Scientist: The target is a DUF1820 domain-containing protein from Gammaproteobacteria, with this sequence: MNNTTLYKVIFINRAKVYEIYALDVFSSDIYGFIYVADLVFDQNQTIVIDPAEEKLRDEFENVNVLHLPMQSVIRIEEVKKKLSCKIRDIKKYENISVLPSIPRQSK

The starting design is a 65-residue minibinder: SLKQFIESQQAEYAKLKAQYGRIVADLKAAKKPQAENVEIASKDYLEDMQLYLDALVEKYRKLNQ

Computed backbone of the complex, before any changes:
Amino acid sequence: MNNTTLYKVIFINRAKVYEIYALDVFSSDIYGFIYVADLVFDQNQTIVIDPAEEKLRDEFENVNVLHLPMQSVIRIEEVKKKLSCKIRDIKKYENISVLPSIPRQSK
Amino acid sequence: SLKQFIESQQAEYAKLKAQYGRIVADLKAAKKPQAENVEIASKDYLEDMQLYLDALVEKYRKLNQ
């Protein structure tokens, strides 16, 4: 088994931002899509109390391969260490201004 | 400008919708087993982009009242 590469995949789906971990990420023959497989979630045997991790494990338990449009992917990182998976509503971040609001006043 | 940015994002939405439609149609014509999953994933992303565009347009309207 190839256990030296761990990917952190950050993507948008249904108005939520996901941060999940996987052992396999690759471009497919389907232009504009990637495949994410061998998803990694924390085991219940440790004292890791993260409800979001447990919910995400349940959400993806029947997923063999996750197909993502490239446009939905915010970032993919090769990482040394797994941290907790995350899921957040985009609406909670609506106050983060990436939209031009009133830039003309700065001139 | 905000208006020009919104227009560019609306054009990008239309372009992506056409591209995904073509990809899904090609997969169905080729009888690829991935066709349904790709269709669902593309529709999910287009819906997210539509929500984003609606929010941008609403913000623009409020700034111009």

Where is the site?

Colleague: On the target, it takes in strand residues Ile12, Asn13, Phe33, Leu66, His67 and Pro69, helical Gln71 and Ser72, and loop residues including Arg14, Ala15, Ile30 and Tyr31. The structures and effects on binding are all computed, so they are presumably reasonable guesses, but none is a measurement.

Scientist: What comes of changing the binder's leucine 2 to glutamate, aspartate 48 to leucine and lysine 59 to alanine?

Colleague: That design scores below the start, which remains the running best. Neither can be placed reliably on the target, so there are no contacts to explain the difference.

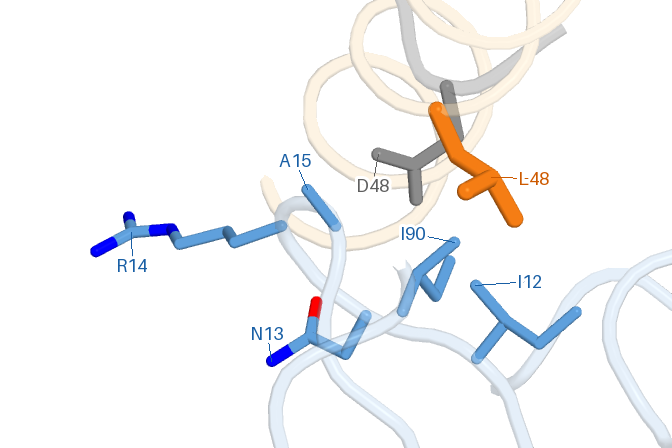
Aspartate 48 to leucine near target Ile12, Arg14 and Ala15, with the old side chain gray, the new one orange and target residues blue. In every panel, a dashed line is a polar contact in that particular model; the description keeps to bonds found in a majority of the models.

Scientist: And alanine 41 to threonine?

Colleague: It is favored by the calculation and becomes the running best. The binder now has a defined position, with Thr41, on its second helix, hydrogen bonding to the backbone of target His67 and resting against target Pro69. Threonine offers a hydroxyl that alanine lacks, which probably helps fix the helix in place.

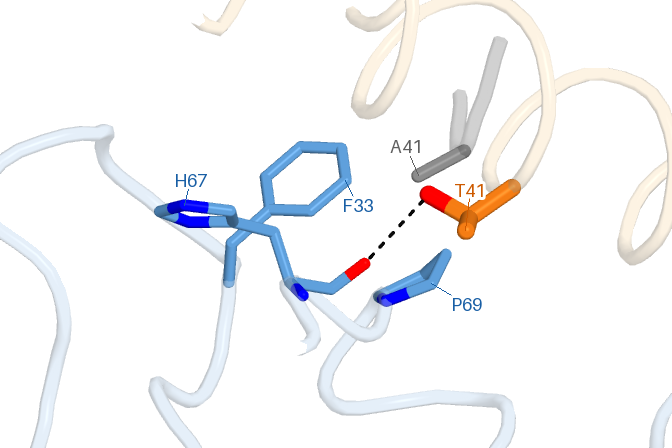
Alanine 41 to threonine, with target Phe33, His67 and Pro69.

Scientist: Keeping Thr41, what about asparagine 37 to serine, tyrosine 45 to histidine and lysine 59 to glutamate?

Colleague: Together they are predicted to be harmless but no help, and are not kept. Ser37 still touches target His67 but loses the bond to its backbone. His45 keeps target Pro69 and Gln71 while giving up Ser72, Leu99 and Pro100, and position 59 leaves target Glu94. The contacts don't explain why these losses are tolerated.

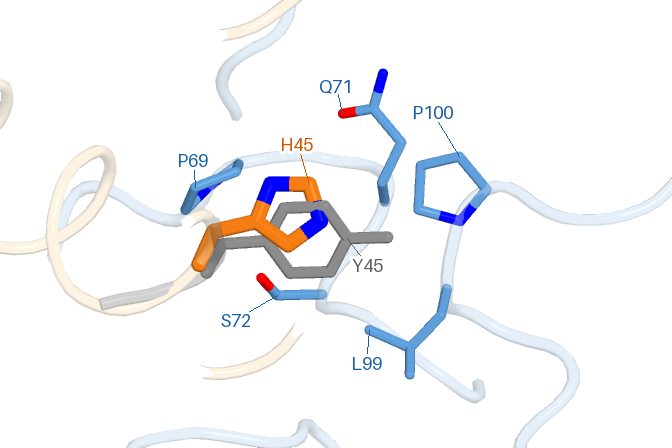
Tyrosine 45 to histidine, with target Pro69, Gln71, Ser72, Leu99 and Pro100.

Scientist: How do phenylalanine 5 to histidine, lysine 15 to arginine and lysine 59 to valine fare?

Colleague: They come out ahead in the prediction, and all three join the running best. On the binder's first helix, His5 and Arg15 graze target Asn95 and Gln71 respectively, where their predecessors have no consistent partner. Position 59 moves from target Glu94 to Tyr93. Other contacts rearrange too, and no single change can take the credit.

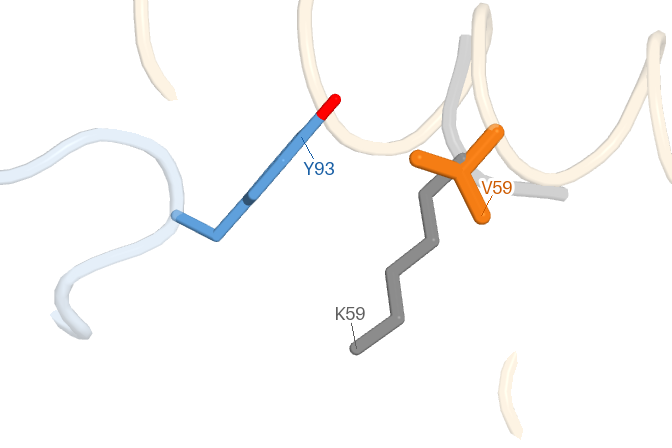
Lysine 59 to valine beside target Tyr93, with the old binder laid onto the new pose.

Scientist: What does valine 38 to leucine do?

Colleague: It underperforms in silico, so valine stays. Both side chains lie against target Phe33 and His67. With the partners unchanged, the reason is uncertain, though the longer leucine may fit less neatly against those rings.

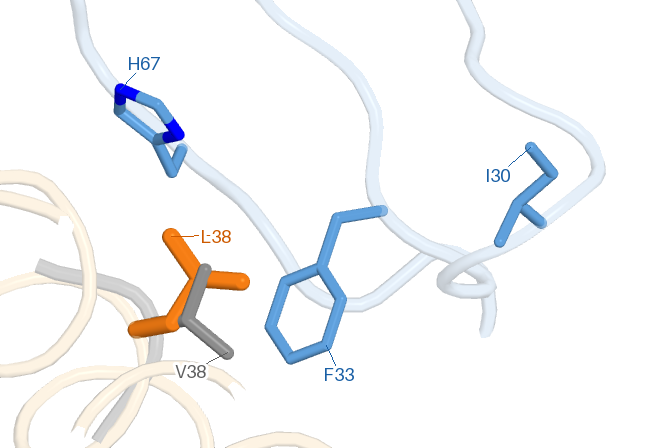
Valine 38 to leucine, with target Ile30, Phe33 and His67.

Scientist: And alanine 55 to methionine?

Colleague: That scores below the running best. Position 55 trades target Tyr93 for Ile96, and binder Tyr52 loses target Asn95. The longer side chain may disturb how this stretch of the target meets the helix.

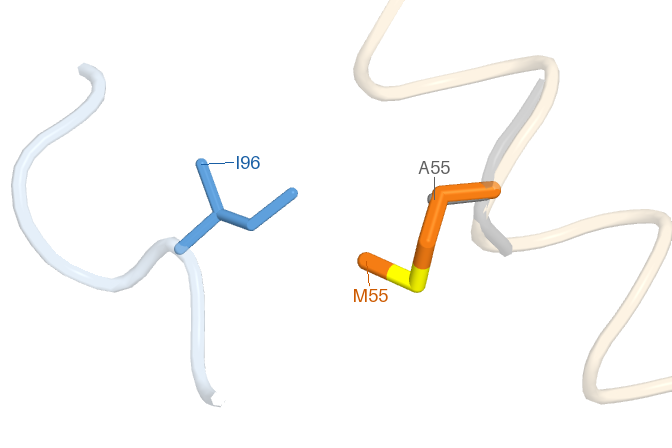
Alanine 55 to methionine beside target Ile96, with the old binder laid onto the new pose.

Scientist: What about aspartate 48 to alanine?

Colleague: The change is predicted to be harmful. Asp48 hydrogen bonds to the backbone of target Arg14 and Ala15, whereas alanine only brushes target Ile12 and Ala15. Binder Asp44 also loses its bond to target Asn13. A carboxylate is well suited to accepting bonds from a loop's backbone amides, something a methyl group cannot do.

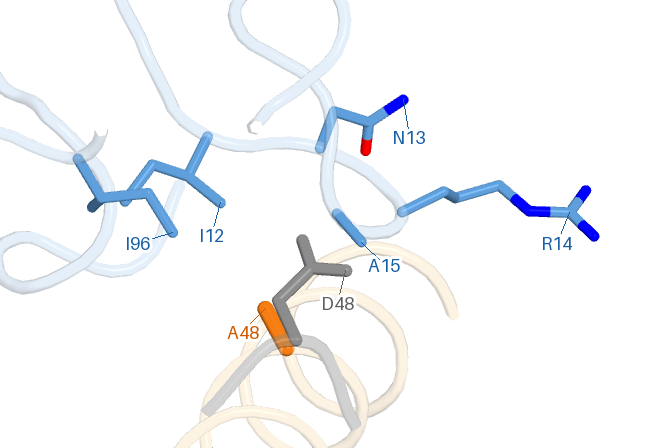
Aspartate 48 to alanine, with target Ile12, Asn13, Arg14 and Ala15.

Scientist: And glutamine 34 to alanine?

Colleague: It comes out far ahead in the prediction and becomes the running best. Gln34 touches target Ile30 and His67, while alanine keeps only His67. Binder Asn37 gains target Leu66, although contacts with target Gln71 and Asn95 are lost elsewhere. Perhaps the small side chain lets the helix settle better against the strand, but the contacts alone don't explain so large a gain.

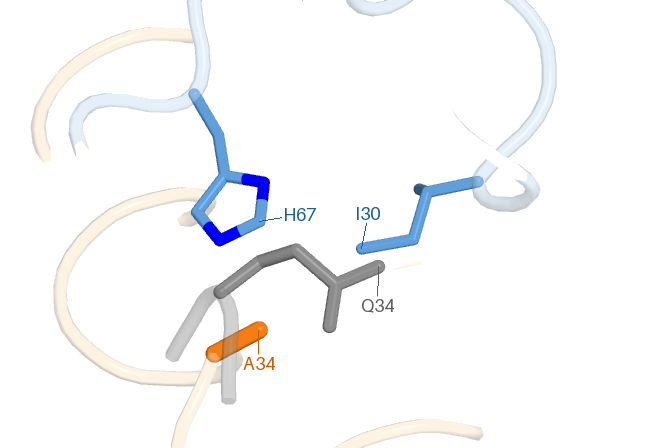
Glutamine 34 to alanine, with target Ile30 and His67.

Scientist: With Ala34 in place, how does tyrosine 45 to leucine do?

Colleague: It is disfavored by the calculation. Leucine meets the same target residues, Pro69, Gln71 and Ser72, but binder Ser42 parts from target Phe33. A flat ring may cover this patch better than a branched chain, which would also fit the tolerance of histidine in the earlier combination.

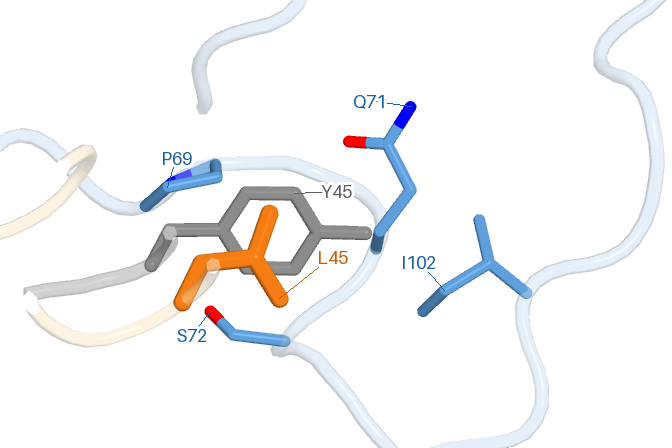
Tyrosine 45 to leucine, with target Pro69, Gln71 and Ser72.

Scientist: What happens on changing threonine 41 to alanine in this design?

Colleague: It scores far below the running best. Alanine still touches target Pro69, but the bond to the backbone of target His67 disappears. The binder shifts, and its Asn37 loses both its own bond to that backbone and its contact with target Leu66. This suggests that Thr41 also holds its neighbor in register.

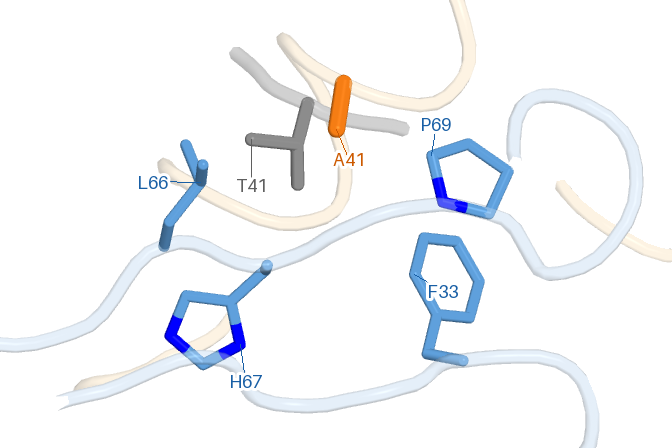
Threonine 41 to alanine, with target Phe33, Leu66, His67 and Pro69.

Scientist: And aspartate 44 to tyrosine?

Colleague: That comes out behind in the prediction. Asp44 forms a hydrogen bond with target Asn13 and a salt bridge with target Arg14. Tyrosine merely leans on the arginine, and its larger surface apparently cannot make up for the lost charge pairing and bond.

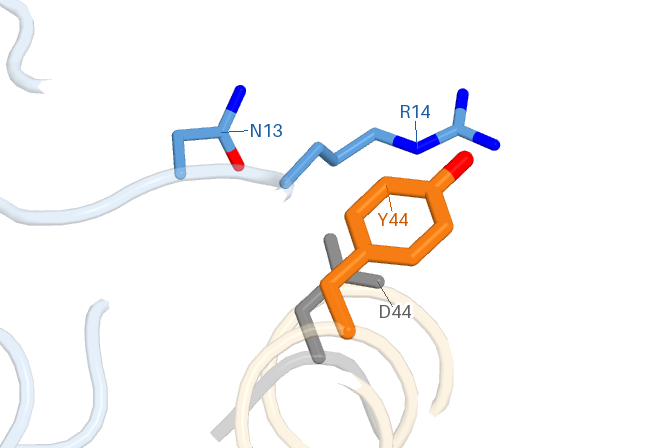
Aspartate 44 to tyrosine, with target Asn13 and Arg14.

Scientist: How about asparagine 37 to glutamate?

Colleague: It is strongly disfavored by the calculation. Glutamate keeps the contacts with target Leu66 and His67, including the backbone bond, and even adds a hydrogen bond to His67. Elsewhere, however, binder Asp44 loses its salt bridge to target Arg14, and binder Ser42 leaves target Phe33. The cost may lie there, since the local contacts don't account for it.

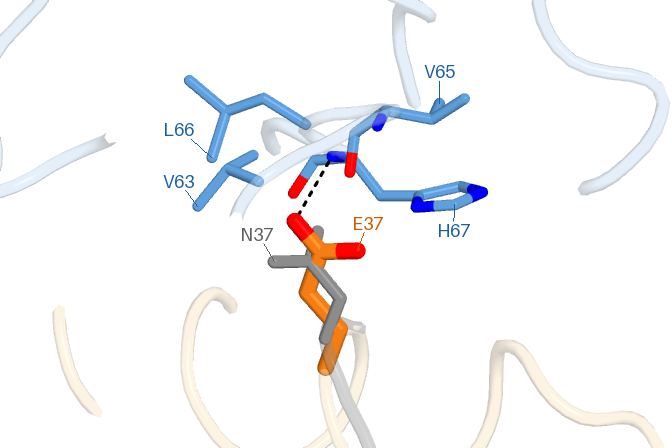
Asparagine 37 to glutamate, with target Val63, Val65, Leu66 and His67.

Scientist: What does aspartate 48 to methionine give?

Colleague: A design that underperforms badly in silico. Methionine reaches target Ile12, Ala15, Ile90 and Leu99, but forfeits the bonds to the loop backbone. The binder moves, its Asp44 loses the bond to target Asn13, and its Tyr45 comes off target Pro69. Added hydrophobic contact seems a poor substitute for those directional bonds.

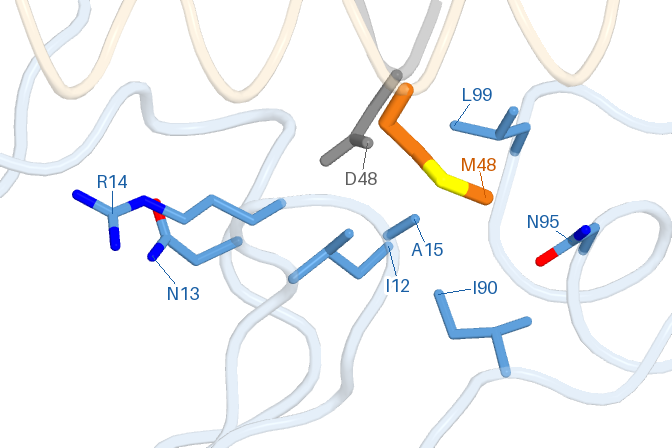
Aspartate 48 to methionine, with target Ile12, Arg14, Ala15, Ile90 and Leu99.

Scientist: And valine 38 to leucine, now alongside Ala34?

Colleague: It falls far behind in the prediction. Val38 sits against target Phe33 and His67, whereas with leucine the binder has no dependable placement. Both comparisons suggest a space better suited to compact valine.

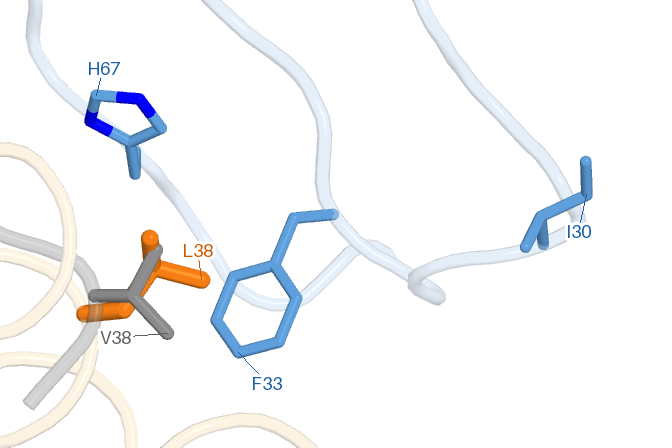
Valine 38 to leucine, shown near target Ile30, Phe33 and His67.

Scientist: What about combining asparagine 37 to glutamate, threonine 41 to alanine and aspartate 54 to glutamate?

Colleague: The combination scores far below the running best. Glu37 hydrogen bonds to target His67 and Ala41 touches target Pro69, but neither position bonds to the His67 backbone any longer. Position 54 has no lasting contact either way. The first two changes are each heavily disfavored alone, so they are the likelier causes.

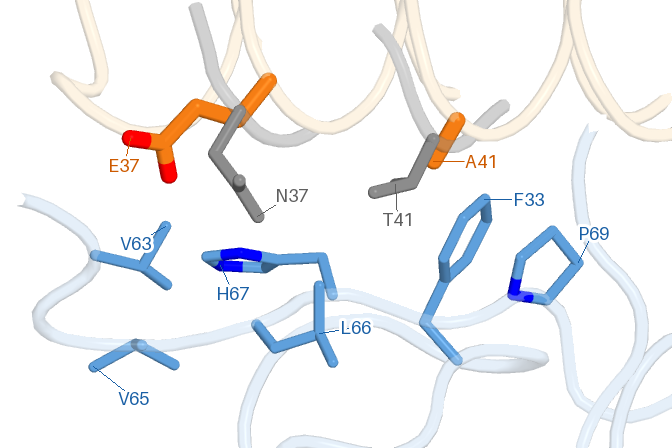
Threonine 41 to alanine and asparagine 37 to glutamate, with target Phe33, Leu66, His67 and Pro69.

Scientist: And glutamine 4 to arginine?

Colleague: It scores about level with the running best, which stays as it is. Gln4 only skims target Ser106, and arginine finds no regular partner, so this position probably contributes little to the interface.

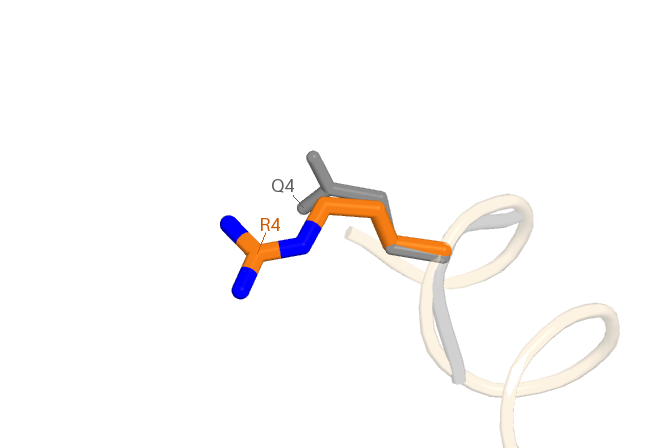
Glutamine 4 to arginine, with the old binder laid onto the new pose and no target residue near enough to draw.

Scientist: How does aspartate 48 to histidine fare?

Colleague: It is predicted to be very harmful. Histidine rests against target Ile12 instead of bonding to the backbone of target Arg14 and Ala15. The binder shifts, losing contacts with target His67, Phe33 and Asn13. Polarity alone seems insufficient here, with aspartate's size and charge likely to matter.

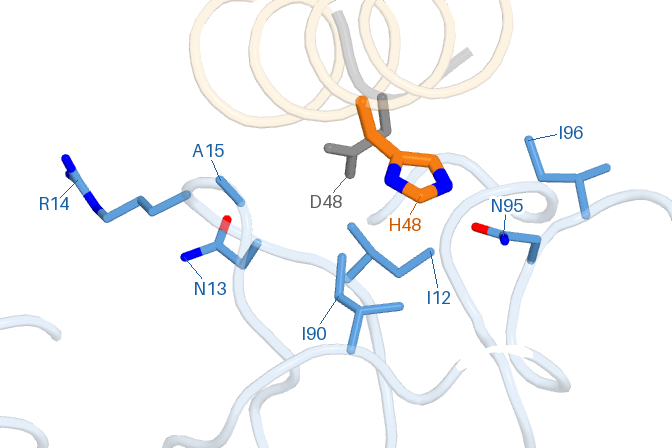
Aspartate 48 to histidine, with target Ile12, Asn13, Arg14 and Ala15.

Scientist: And aspartate 48 to isoleucine?

Colleague: That underperforms by a wide margin in silico. The binder can no longer be placed with confidence, so the new contacts are unknown. Isoleucine's side chain cannot make aspartate's bonds to the target loop, which is a plausible cause.

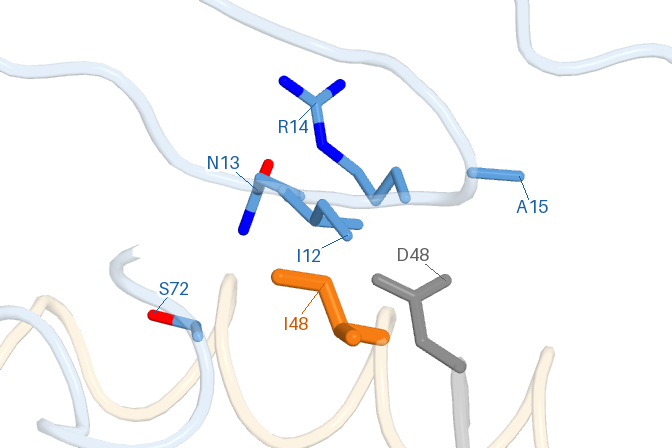
Aspartate 48 to isoleucine near target Ile12, Arg14 and Ala15, with the variant laid onto the earlier design's pose.

Scientist: What about isoleucine 23 to tryptophan, leucine 27 to isoleucine and threonine 41 to valine?

Colleague: The design is heavily disfavored by the calculation, and its position on the target is uncertain. In the running best, Ile23 lightly touches target Ile30, Tyr31 and Phe33, Leu27 meets target Ile30, and Thr41 bonds to the backbone of target His67. Valine has threonine's shape without its hydroxyl, but tryptophan's bulk or isoleucine's branching could also be responsible.

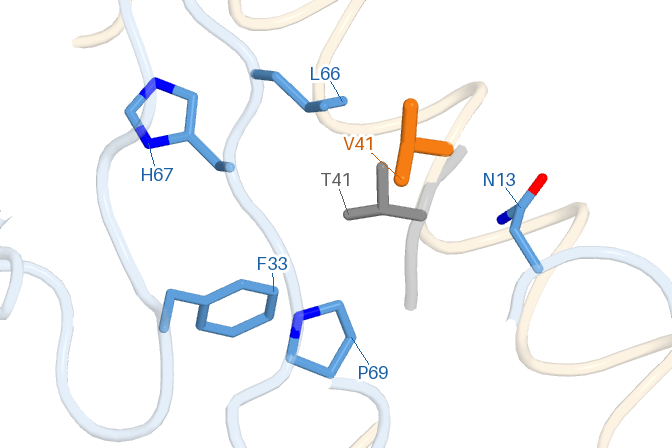
Threonine 41 to valine near target Phe33, His67 and Pro69, with the variant laid onto the earlier design's pose.

Scientist: Which design is best overall?

Colleague: The one carrying phenylalanine 5 to histidine, lysine 15 to arginine, glutamine 34 to alanine, alanine 41 to threonine and lysine 59 to valine. It scores far above the start and has a confidently predicted interface. Its sequence is: SLKQHIESQQAEYARLKAQYGRIVADLKAAKKPAAENVEITSKDYLEDMQLYLDALVEVYRKLNQ

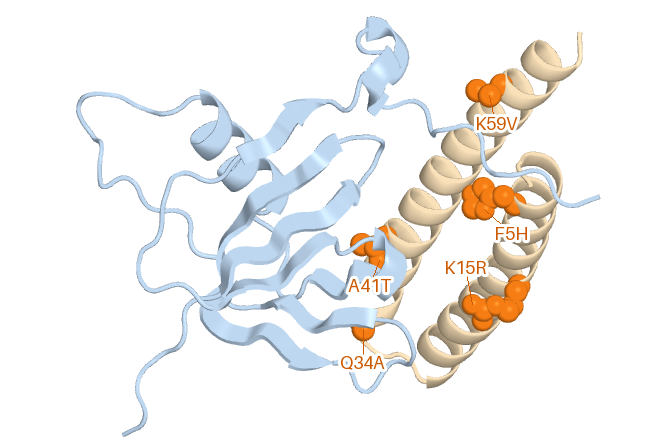
The whole final complex, with the target pale blue, the binder pale orange and side chains that differ from the start as orange spheres.

Scientist: So what does this target want from a binder?

Colleague: The predictions favor a helix whose short polar side chains reach the target's backbone in two places. Binder Thr41 and Asn37 bond to the backbone of target His67, with the clearer case for threonine, since serine at 37 is tolerated in one combination. Binder Asp48 bonds to the backbone of target Arg14 and Ala15, supported by binder Asp44 pairing with target Asn13 and Arg14.

Around these, they favor small Ala34 beside target His67, compact Val38 against target Phe33 and His67, and a ring such as Tyr45 over target Pro69, Gln71 and Ser72. The binder's first helix adds modelled contacts, including Tyr20 with target Phe33 and Gln71, though no change isolates their value.

The calculations argue against losing the hydroxyl at 41, replacing the aspartates at 44 and 48 with hydrophobic or aromatic residues, putting glutamate at 37, and adding bulk at 34, 38 or 55. Extra contacts at one position are not expected to improve binding when they cost these polar anchors.